Mutating an antibody Fv against a Streptomyces thioredoxin

The target, a thioredoxin family protein from Streptomyces (possibly just one domain of it): MIQVTNAEQYSTPLQTNPKVVVLFTAVWCGPCKLITPEFKRLSTAPENSTIAFAAIDVDQVPAVSEKAGIRAMPTFQTYFGGDKKGELLGADPQNLRRLVNELAGV

The starting Fv: VH: EVQLVQSGAEVKKPGESLKISCKGSGYNFADSVIGWVRQMPGKGLEWMGIIDVKESTIRYSPSFQGQVTISADKSISTAYLQWSSLKASDTAMYYCARRDDEIYEMAFWGQGTLVTVSS VL: DIQMTQSPSSLSASVGDRVTITCRASQSVLNMLNWYQQKPGKAPKLLIYAASSLHSGVPSRFSGSGSGTDFTLTISSLQPEDFATYYCQQIFGLHYTFGQGTKVEVK

The predicted pose of the binder on its target:
Amino acid sequence: MIQVTNAEQYSTPLQTNPKVVVLFTAVWCGPCKLITPEFKRLSTAPENSTIAFAAIDVDQVPAVSEKAGIRAMPTFQTYFGGDKKGELLGADPQNLRRLVNELAGV
Amino acid sequence: EVQLVQSGAEVKKPGESLKISCKGSGYNFADSVIGWVRQMPGKGLEWMGIIDVKESTIRYSPSFQGQVTISADKSISTAYLQWSSLKASDTAMYYCARRDDEIYEMAFWGQGTLVTVSS
Amino acid sequence: DIQMTQSPSSLSASVGDRVTITCRASQSVLNMLNWYQQKPGKAPKLLIYAASSLHSGVPSRFSGSGSGTDFTLTISSLQPEDFATYYCQQIFGLHYTFGQGTKVEVK
Repeated sequence: MIQVTNAEQYSTPLQTNPKVVVLFTAVWCGPCKLITPEFKRLSTAPENSTIAFAAIDVDQVPAVSEKAGIRAMPTFQTYFGGDKKGELLGADPQNLRRLVNELAGV
Repeated sequence: EVQLVQSGAEVKKPGESLKISCKGSGYNFADSVIGWVRQMPGKGLEWMGIIDVKESTIRYSPSFQGQVTISADKSISTAYLQWSSLKASDTAMYYCARRDDEIYEMAFWGQGTLVTVSS
Repeated sequence: DIQMTQSPSSLSASVGDRVTITCRASQSVLNMLNWYQQKPGKAPKLLIYAASSLHSGVPSRFSGSGSGTDFTLTISSLQPEDFATYYCQQIFGLHYTFGQGTKVEVK
């Protein structure tokens, strides 16, 4: 799983990977703590081996979170070929799994 | 036992500075997330902001951004709420709260600090 | 910011009554909603988290329900210690917000 601490670490995975899932998180965000173990589990699951998983702390990279239109915590965004394909707002494990499965099947 | 003990009541005049404290015990303060809540007399609860002590990362409510400073001192297990210049409208009860390590919600609360700002 | 509106603002009830308090969000907050109880001169007490999960030590007469924009706190049989003000809080957005509160008074 990619830890994004600057704009280059956000842009590079999108340019170099066909399939990307991004978690927007913060250390103060309780719901983020609850769902991060599921995000990590998905990132190591063999069925998701073609997907790059990245996590962004919105307080470390505020310009990226503003450009991505983050309005809730956590937020998940999926990308295919560098284009945004999906978004999930909030800590929703069932829909996170669904979002990732849909991306994996592309 | 998780405990949060706040500093005593304050009576201040407009324009004065103030720093109130929230001292934690019974847990690892350095790994704490501490929130501050205002309650104006006869009014409801207002979330002011939150600090992750380990990272020193702070998120303010828009209503309080630039109006107060939230900080912490790990060496004495204490979080702070600070004004550089008090206003009469700052008269309120102020609570600190600590995030529970299992459910990640504010389950532990200080007793409150009453701040009165009047001429 | 996400506005939280509680109804009613106050109510009068007797011991043994079933009490229902509602909270409406200006946009969906999923189940990311807490309920607090506050007695006069005391700090708030967490009752319910994740819309329906009862916090440790809270009596089973308290329950929470709802998701999205509409939420309900129910006290199945009001006890003397339940006369208090109740607040909902959303934790979905970038900034947390409380409802304005519902005061439950003795009839």

The site centers on target V27 and W28 and the helix carrying G30, P31, K33 and L34. Around them lie D59, the I70 to M73 loop, and L89 and G90. The heavy chain (HC) mainly covers V27, D59 and the helix, the light chain (LC) covers P31, the loop, L89 and G90, and both meet W28.

Numbering runs sequentially along each chain, not by an antibody scheme. Every structure and outcome here is a computer prediction, with nothing measured. Each round is compared with the parent, the best design up to that point.

Round 1 is HC V33Y, which is predicted to bind more weakly. The CDR-H1 valine only grazes target V27 and W28. Tyrosine rests against both and hydrogen bonds to the V27 backbone, but HC E55 and T57 lose their hold on V27. The ring probably makes its contacts by crowding out its neighbors, and the parent stays.

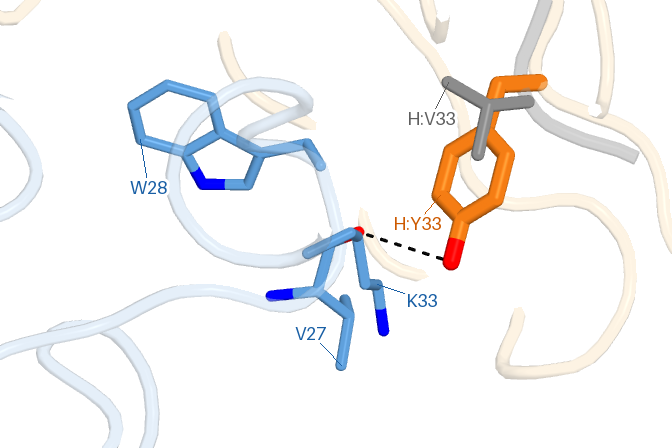
HC V33Y beside target V27, W28 and K33, with the old side chain gray, the new one orange and the target blue. Only one of the repeated predictions is pictured each time, with dashes for its possible hydrogen bonds; the text counts only contacts that most of the models share.

Round 2, HC Y104H + LC L94M, leaves predicted affinity about the same. In CDR-H3, histidine lies on target G30, K33 and L34 as tyrosine does. In CDR-L3, methionine follows leucine along target I70 to M73. Ring for ring and one greasy chain for another seem tolerated together, but neither is adopted.

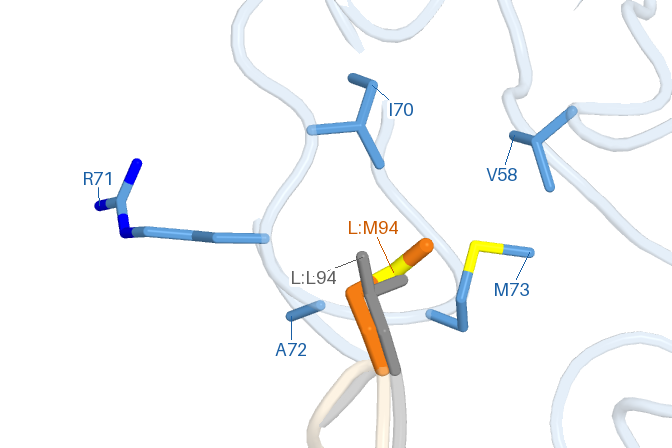
LC L94M with target V58 and I70 to M73.

Round 3 tries HC R59Y, with no appreciable change in predicted binding. This CDR-H2 arginine lies against target W28 and forms a salt bridge with target D59. Tyrosine keeps only the W28 contact. HC E55 slips off V27, HC T57 leaves target D59, and a hydrogen bond to the W28 backbone now comes from LC Y96 instead of HC R99. The salt bridge is evidently replaceable, though the parent keeps its arginine.

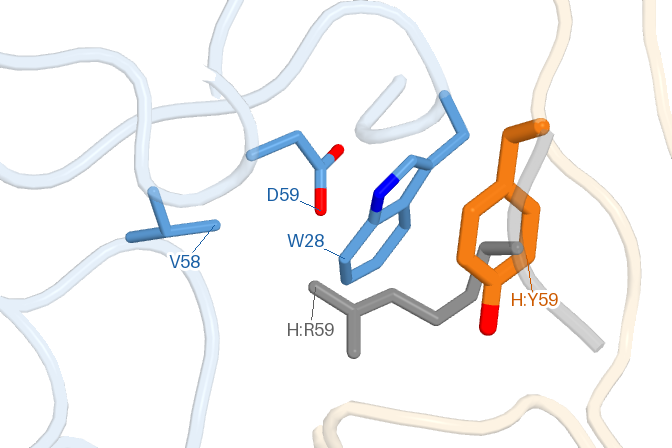
HC R59Y with target W28, V58 and D59.

Round 4 pairs HC T57I + LC M32D for a predicted gain, and this becomes the parent. Isoleucine in CDR-H2 touches target V27 and D59 as threonine does, perhaps giving V27 a better nonpolar partner. Aspartate in CDR-L1 keeps methionine's contact with target P31 but not with G90. Elsewhere HC V33 settles onto W28, and LC L94 loses A72. The credit can't be divided between the two mutations.

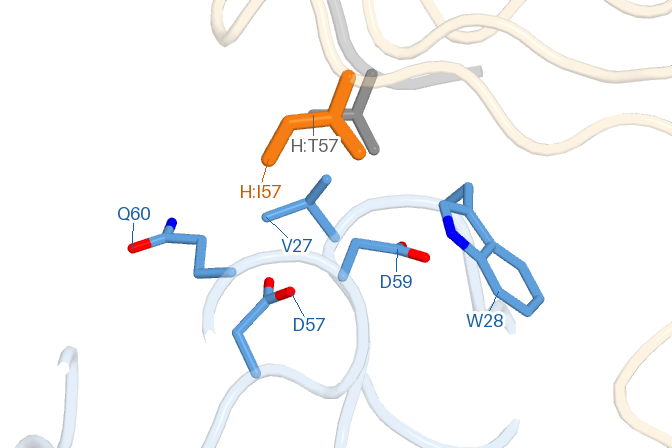
HC T57I with target V27, W28, D57, D59 and Q60.

In round 5, LC D32E + F92V + G93A, predicted affinity is lower. Glutamate still meets target P31, and alanine barely reaches R71. The clearest change is at LC 92 in CDR-L3, where valine keeps the backbone hydrogen bond to target M73 but gives up the ring's packing on A72, L89 and G90. LC L30 also shifts from G90 to L89, and LC L94 loses I70. The missing ring is a plausible cause, though not isolated, and all three are dropped.

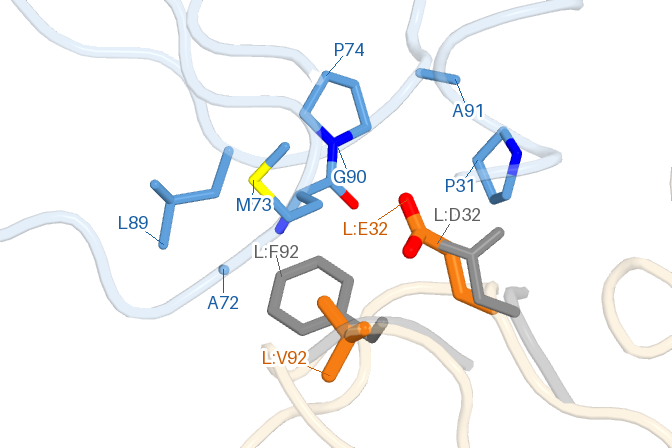
LC F92V and D32E with target P31, A72, M73, L89 and G90 among the residues shown.

Round 6, HC D52Y + LC G93K, is predicted to destabilize the complex severely and is discarded. In the parent, HC D52 in CDR-H2 sits against target V27, and LC G93 skims R71 to M73. The variant has no reliable pose, so its contacts can't be read. Both mutations add bulk close to the target, and lysine may also be unwelcome beside the positive R71.

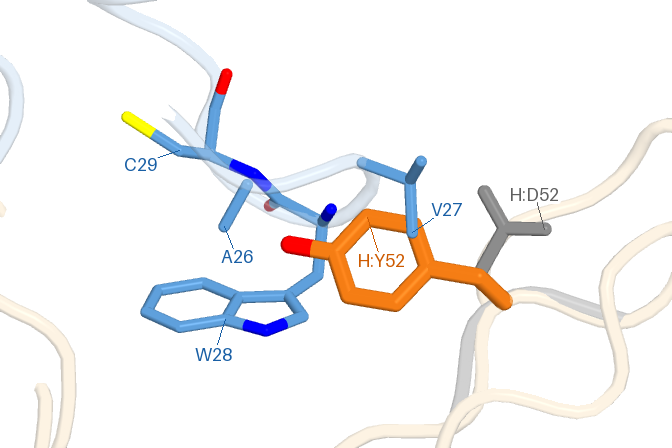
HC D52Y, with the variant overlaid on the parent's pose, near target A26 to C29.

Round 7 combines HC R59L + LC G93W + L94F and gives a large predicted loss. It removes the arginine serving target W28 and D59, and puts two adjacent rings where glycine and leucine follow the I70 to M73 loop. Again no trustworthy pose emerges, so crowding is only a guess. Nothing carries forward.

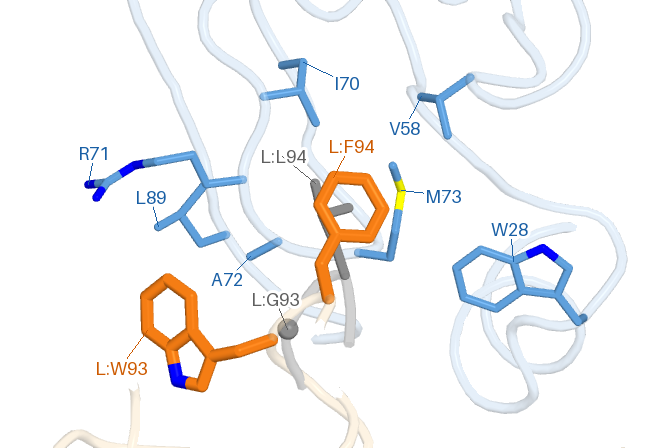
LC L94F and G93W with target W28, V58, I70 to M73 and L89.

With round 8, HC I57L + HC Y104I + LC Q27W, the Fv is predicted to bind more weakly. Leucine keeps target V27 and D59 and adds Q60. Isoleucine still covers G30, K33 and L34, and the CDR-L1 tryptophan lies on R71, which glutamine hardly reaches. These contacts don't explain the loss. HC 104 may prefer a flat ring against the helix, which would fit round 2, but that isn't tested alone. The parent stands.

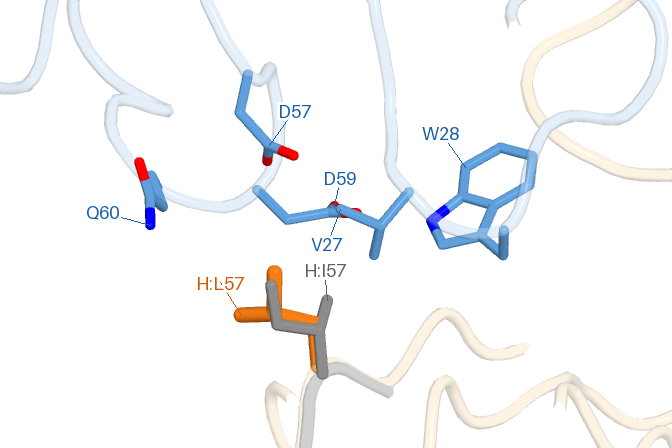
HC I57L with target V27, W28, D57, D59 and Q60.

Round 9 is LC G93L, and predicted affinity is much lower. Glycine only brushes target R71, A72 and M73, while leucine presses on A72. Despite that firmer contact, this one mutation is enough for a large loss, so glycine stays. It may allow a close approach, or a CDR-L3 backbone shape, that a side chain disturbs. That would also make LC 93 a suspect in rounds 5 to 7.

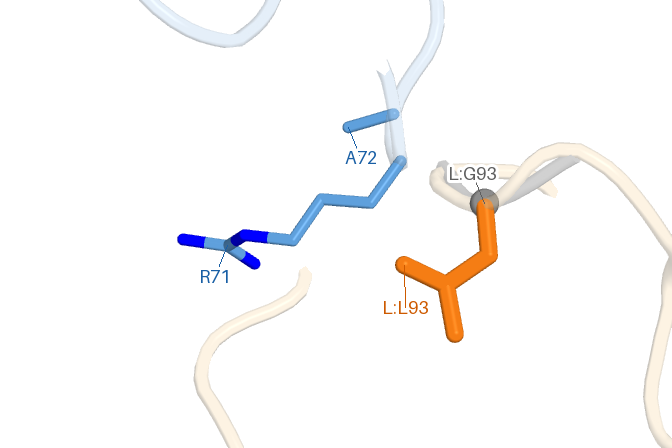
LC G93L with target R71 and A72.

Round 10, HC V33S + E55Y + R99Q, is predicted to stabilize the complex and becomes the parent. Serine keeps the contact with target W28. Tyrosine in CDR-H2 rests on V27, which glutamate by now scarcely reaches. Glutamine in CDR-H3 preserves the hydrogen bond to the W28 backbone and adds one to K33. HC I57 also gains Q60, while LC F92 loses G90. A neutral amide should suit a lysine better than arginine does, and a ring should suit a valine better than a carboxylate, but the gain belongs to the set.

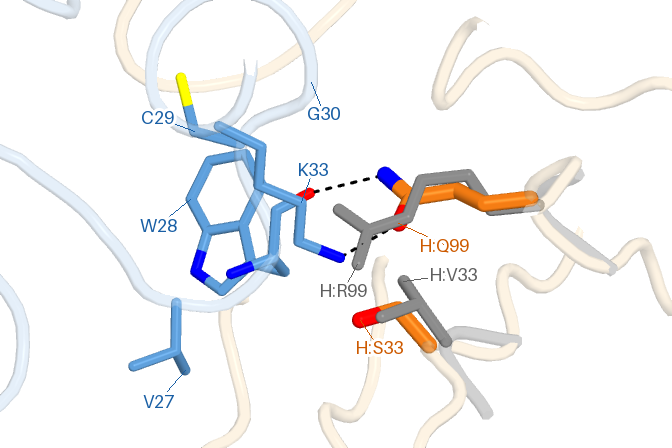
HC R99Q and V33S with target V27, W28, C29, G30 and K33.

Round 11 makes HC E105V, which is predicted to bind more tightly and is carried forward. Neither side chain at this CDR-H3 position makes a lasting contact with the target, and the only shift is HC S33 losing W28, so contacts don't account for the gain. An indirect effect on the loop that presents HC Q99 and Y104 is possible.

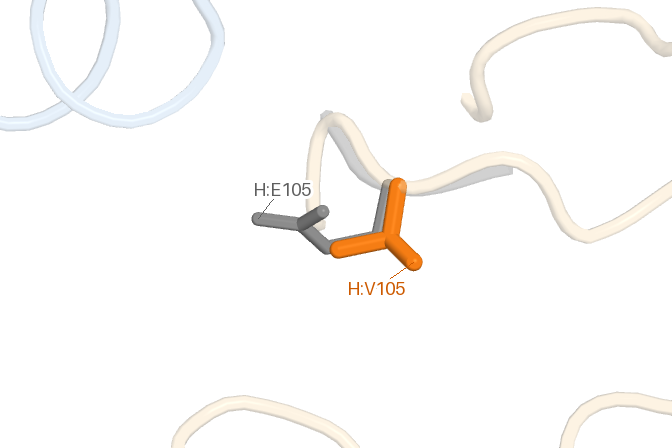
HC E105V, with no target residue near enough to be drawn.

Round 12, LC G93A + Y96A, is a predicted loss, so the parent is unchanged. Alanine at 93 barely reaches target R71 and A72, while alanine at 96 gives up the CDR-L3 tyrosine's contact with W28. LC L94, which is back on A72 in the parent, loses it again. Uncovering W28 and replacing the glycine could each contribute.

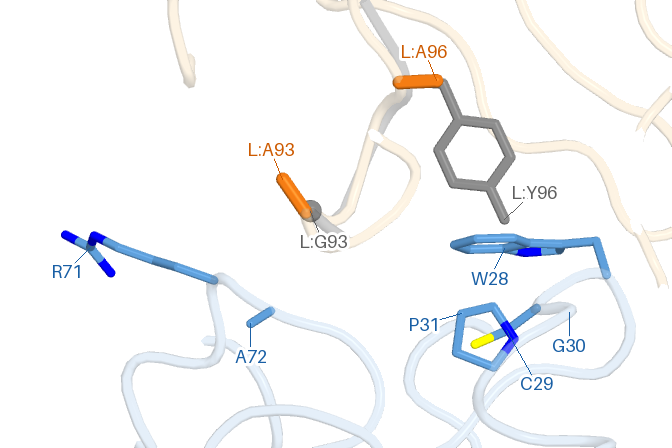
LC G93A and Y96A with target W28 to P31, R71 and A72.

For round 13, LC L30V + F92W, predicted affinity is lower and the pair is dropped. The shorter CDR-L1 valine leaves target G90 and only grazes L89. Tryptophan keeps A72, L89 and the backbone bond to M73, but misses G90, which phenylalanine has regained in the parent. Both mutations thus give up G90, suggesting that fit matters more here than ring size.

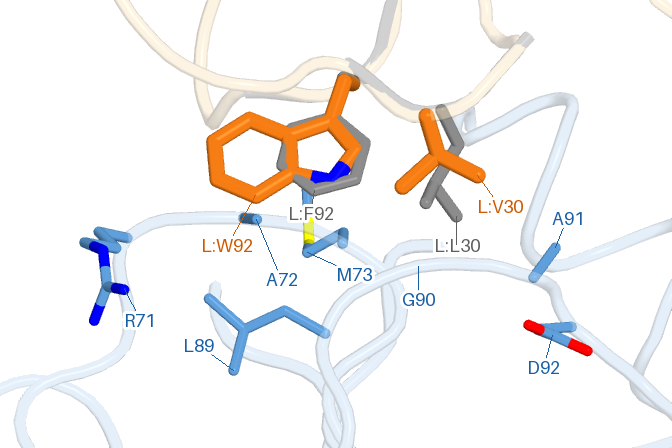
LC F92W and L30V with target R71 to M73 and L89 to D92.

Round 14, LC F92W + Y96I, is predicted to bind far more weakly and is also set aside. Tryptophan again misses target G90, and isoleucine has no stable contact to replace tyrosine's with W28. LC L94 gains a backbone hydrogen bond to R71 but comes off I70 and A72. Together with round 12, this points to a ring at LC 96, although that position is never changed alone.

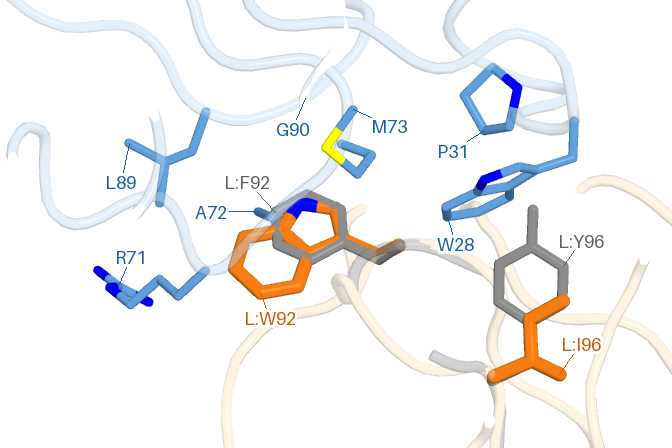
LC F92W and Y96I with target W28, P31, R71 to M73, L89 and G90.

Round 15 tries HC Y55S + LC D32T + LC G93P, and the predicted loss is large. Serine nearly loses target V27, while threonine holds P31 as aspartate does. Proline only skims W28 and R71 to M73, and the neighboring LC L94 comes off R71 and A72. Proline's rigid backbone may distort CDR-L3, with the missing HC tyrosine perhaps adding to the cost. None is kept.

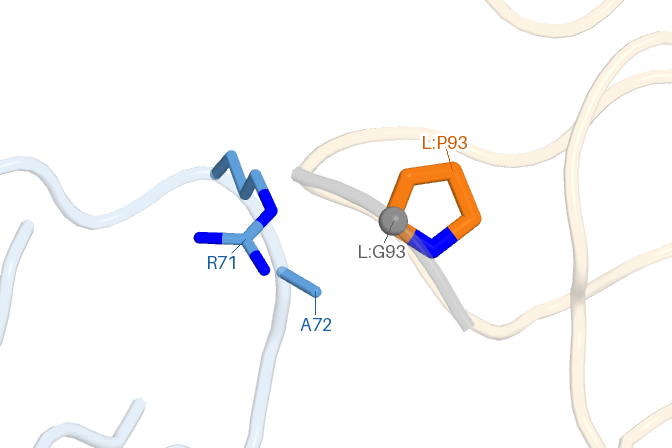
LC G93P with target R71 and A72.

Round 16 is HC R59L, predicted to destabilize the complex sharply, so the parent remains. Leucine still touches target W28, but the salt bridge to target D59 goes, and HC I57 loses V27 and Q60. Tyrosine also lacks the bridge and is tolerated in round 3, on an earlier parent, so charge is unlikely to be the whole story. Arginine and tyrosine both offer long reach, a flat face and a polar tip, which leucine lacks.

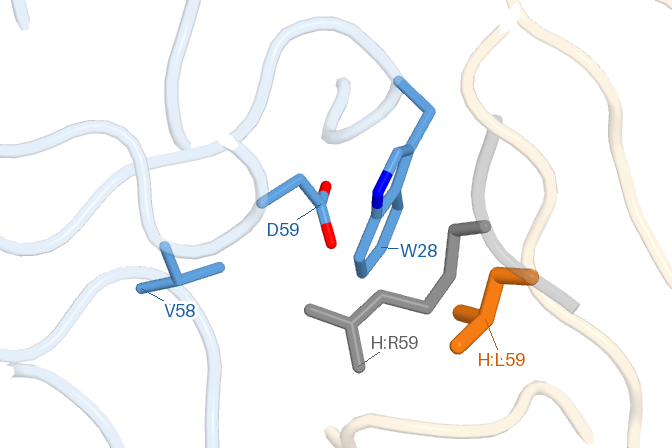
HC R59L with target W28, V58 and D59.

The best design is the round 11 parent, carrying HC V33S + E55Y + T57I + R99Q + E105V and LC M32D. It has a confidently modelled interface and is predicted to bind far more tightly than the start.

Its sequence: VH: EVQLVQSGAEVKKPGESLKISCKGSGYNFADSSIGWVRQMPGKGLEWMGIIDVKYSIIRYSPSFQGQVTISADKSISTAYLQWSSLKASDTAMYYCARQDDEIYVMAFWGQGTLVTVSS VL: DIQMTQSPSSLSASVGDRVTITCRASQSVLNDLNWYQQKPGKAPKLLIYAASSLHSGVPSRFSGSGSGTDFTLTISSLQPEDFATYYCQQIFGLHYTFGQGTKVEVK

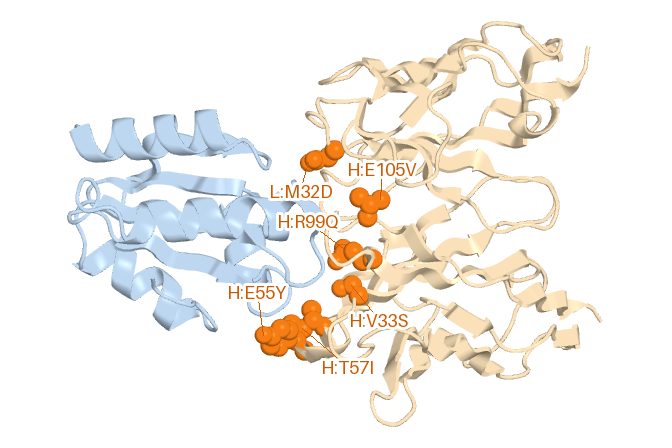
The final complex, with the target pale blue, the Fv pale orange and the side chains that differ from the start as orange spheres.

So what does this target want? The predictions favor surrounding target W28 with HC I50, a ring at LC 96 and a long, flat side chain at HC 59, either arginine paired with target D59 or tyrosine. They favor nonpolar cover for V27 from HC Y55 and I57, alongside the compact HC D52. Along the helix, the best design has an amide at HC 99 bonding to K33 and the W28 backbone, a ring at HC 104, and LC D32 and I91 against P31. Several of these preferences come from combined mutations and are tentative.

On the other side, the predictions favor LC L30 and F92 covering target G90, with the LC 92 backbone bonded to M73, and leucine or methionine at LC 94 along the loop. Above all they favor glycine at LC 93, since every variant replacing it is a predicted loss. Away from the contacts, valine beats glutamate at HC 105. The clearest things to avoid are a side chain at LC 93, leucine at HC 59 and tyrosine at HC 33, and probably also losing the ring at LC 96 or resizing LC F92.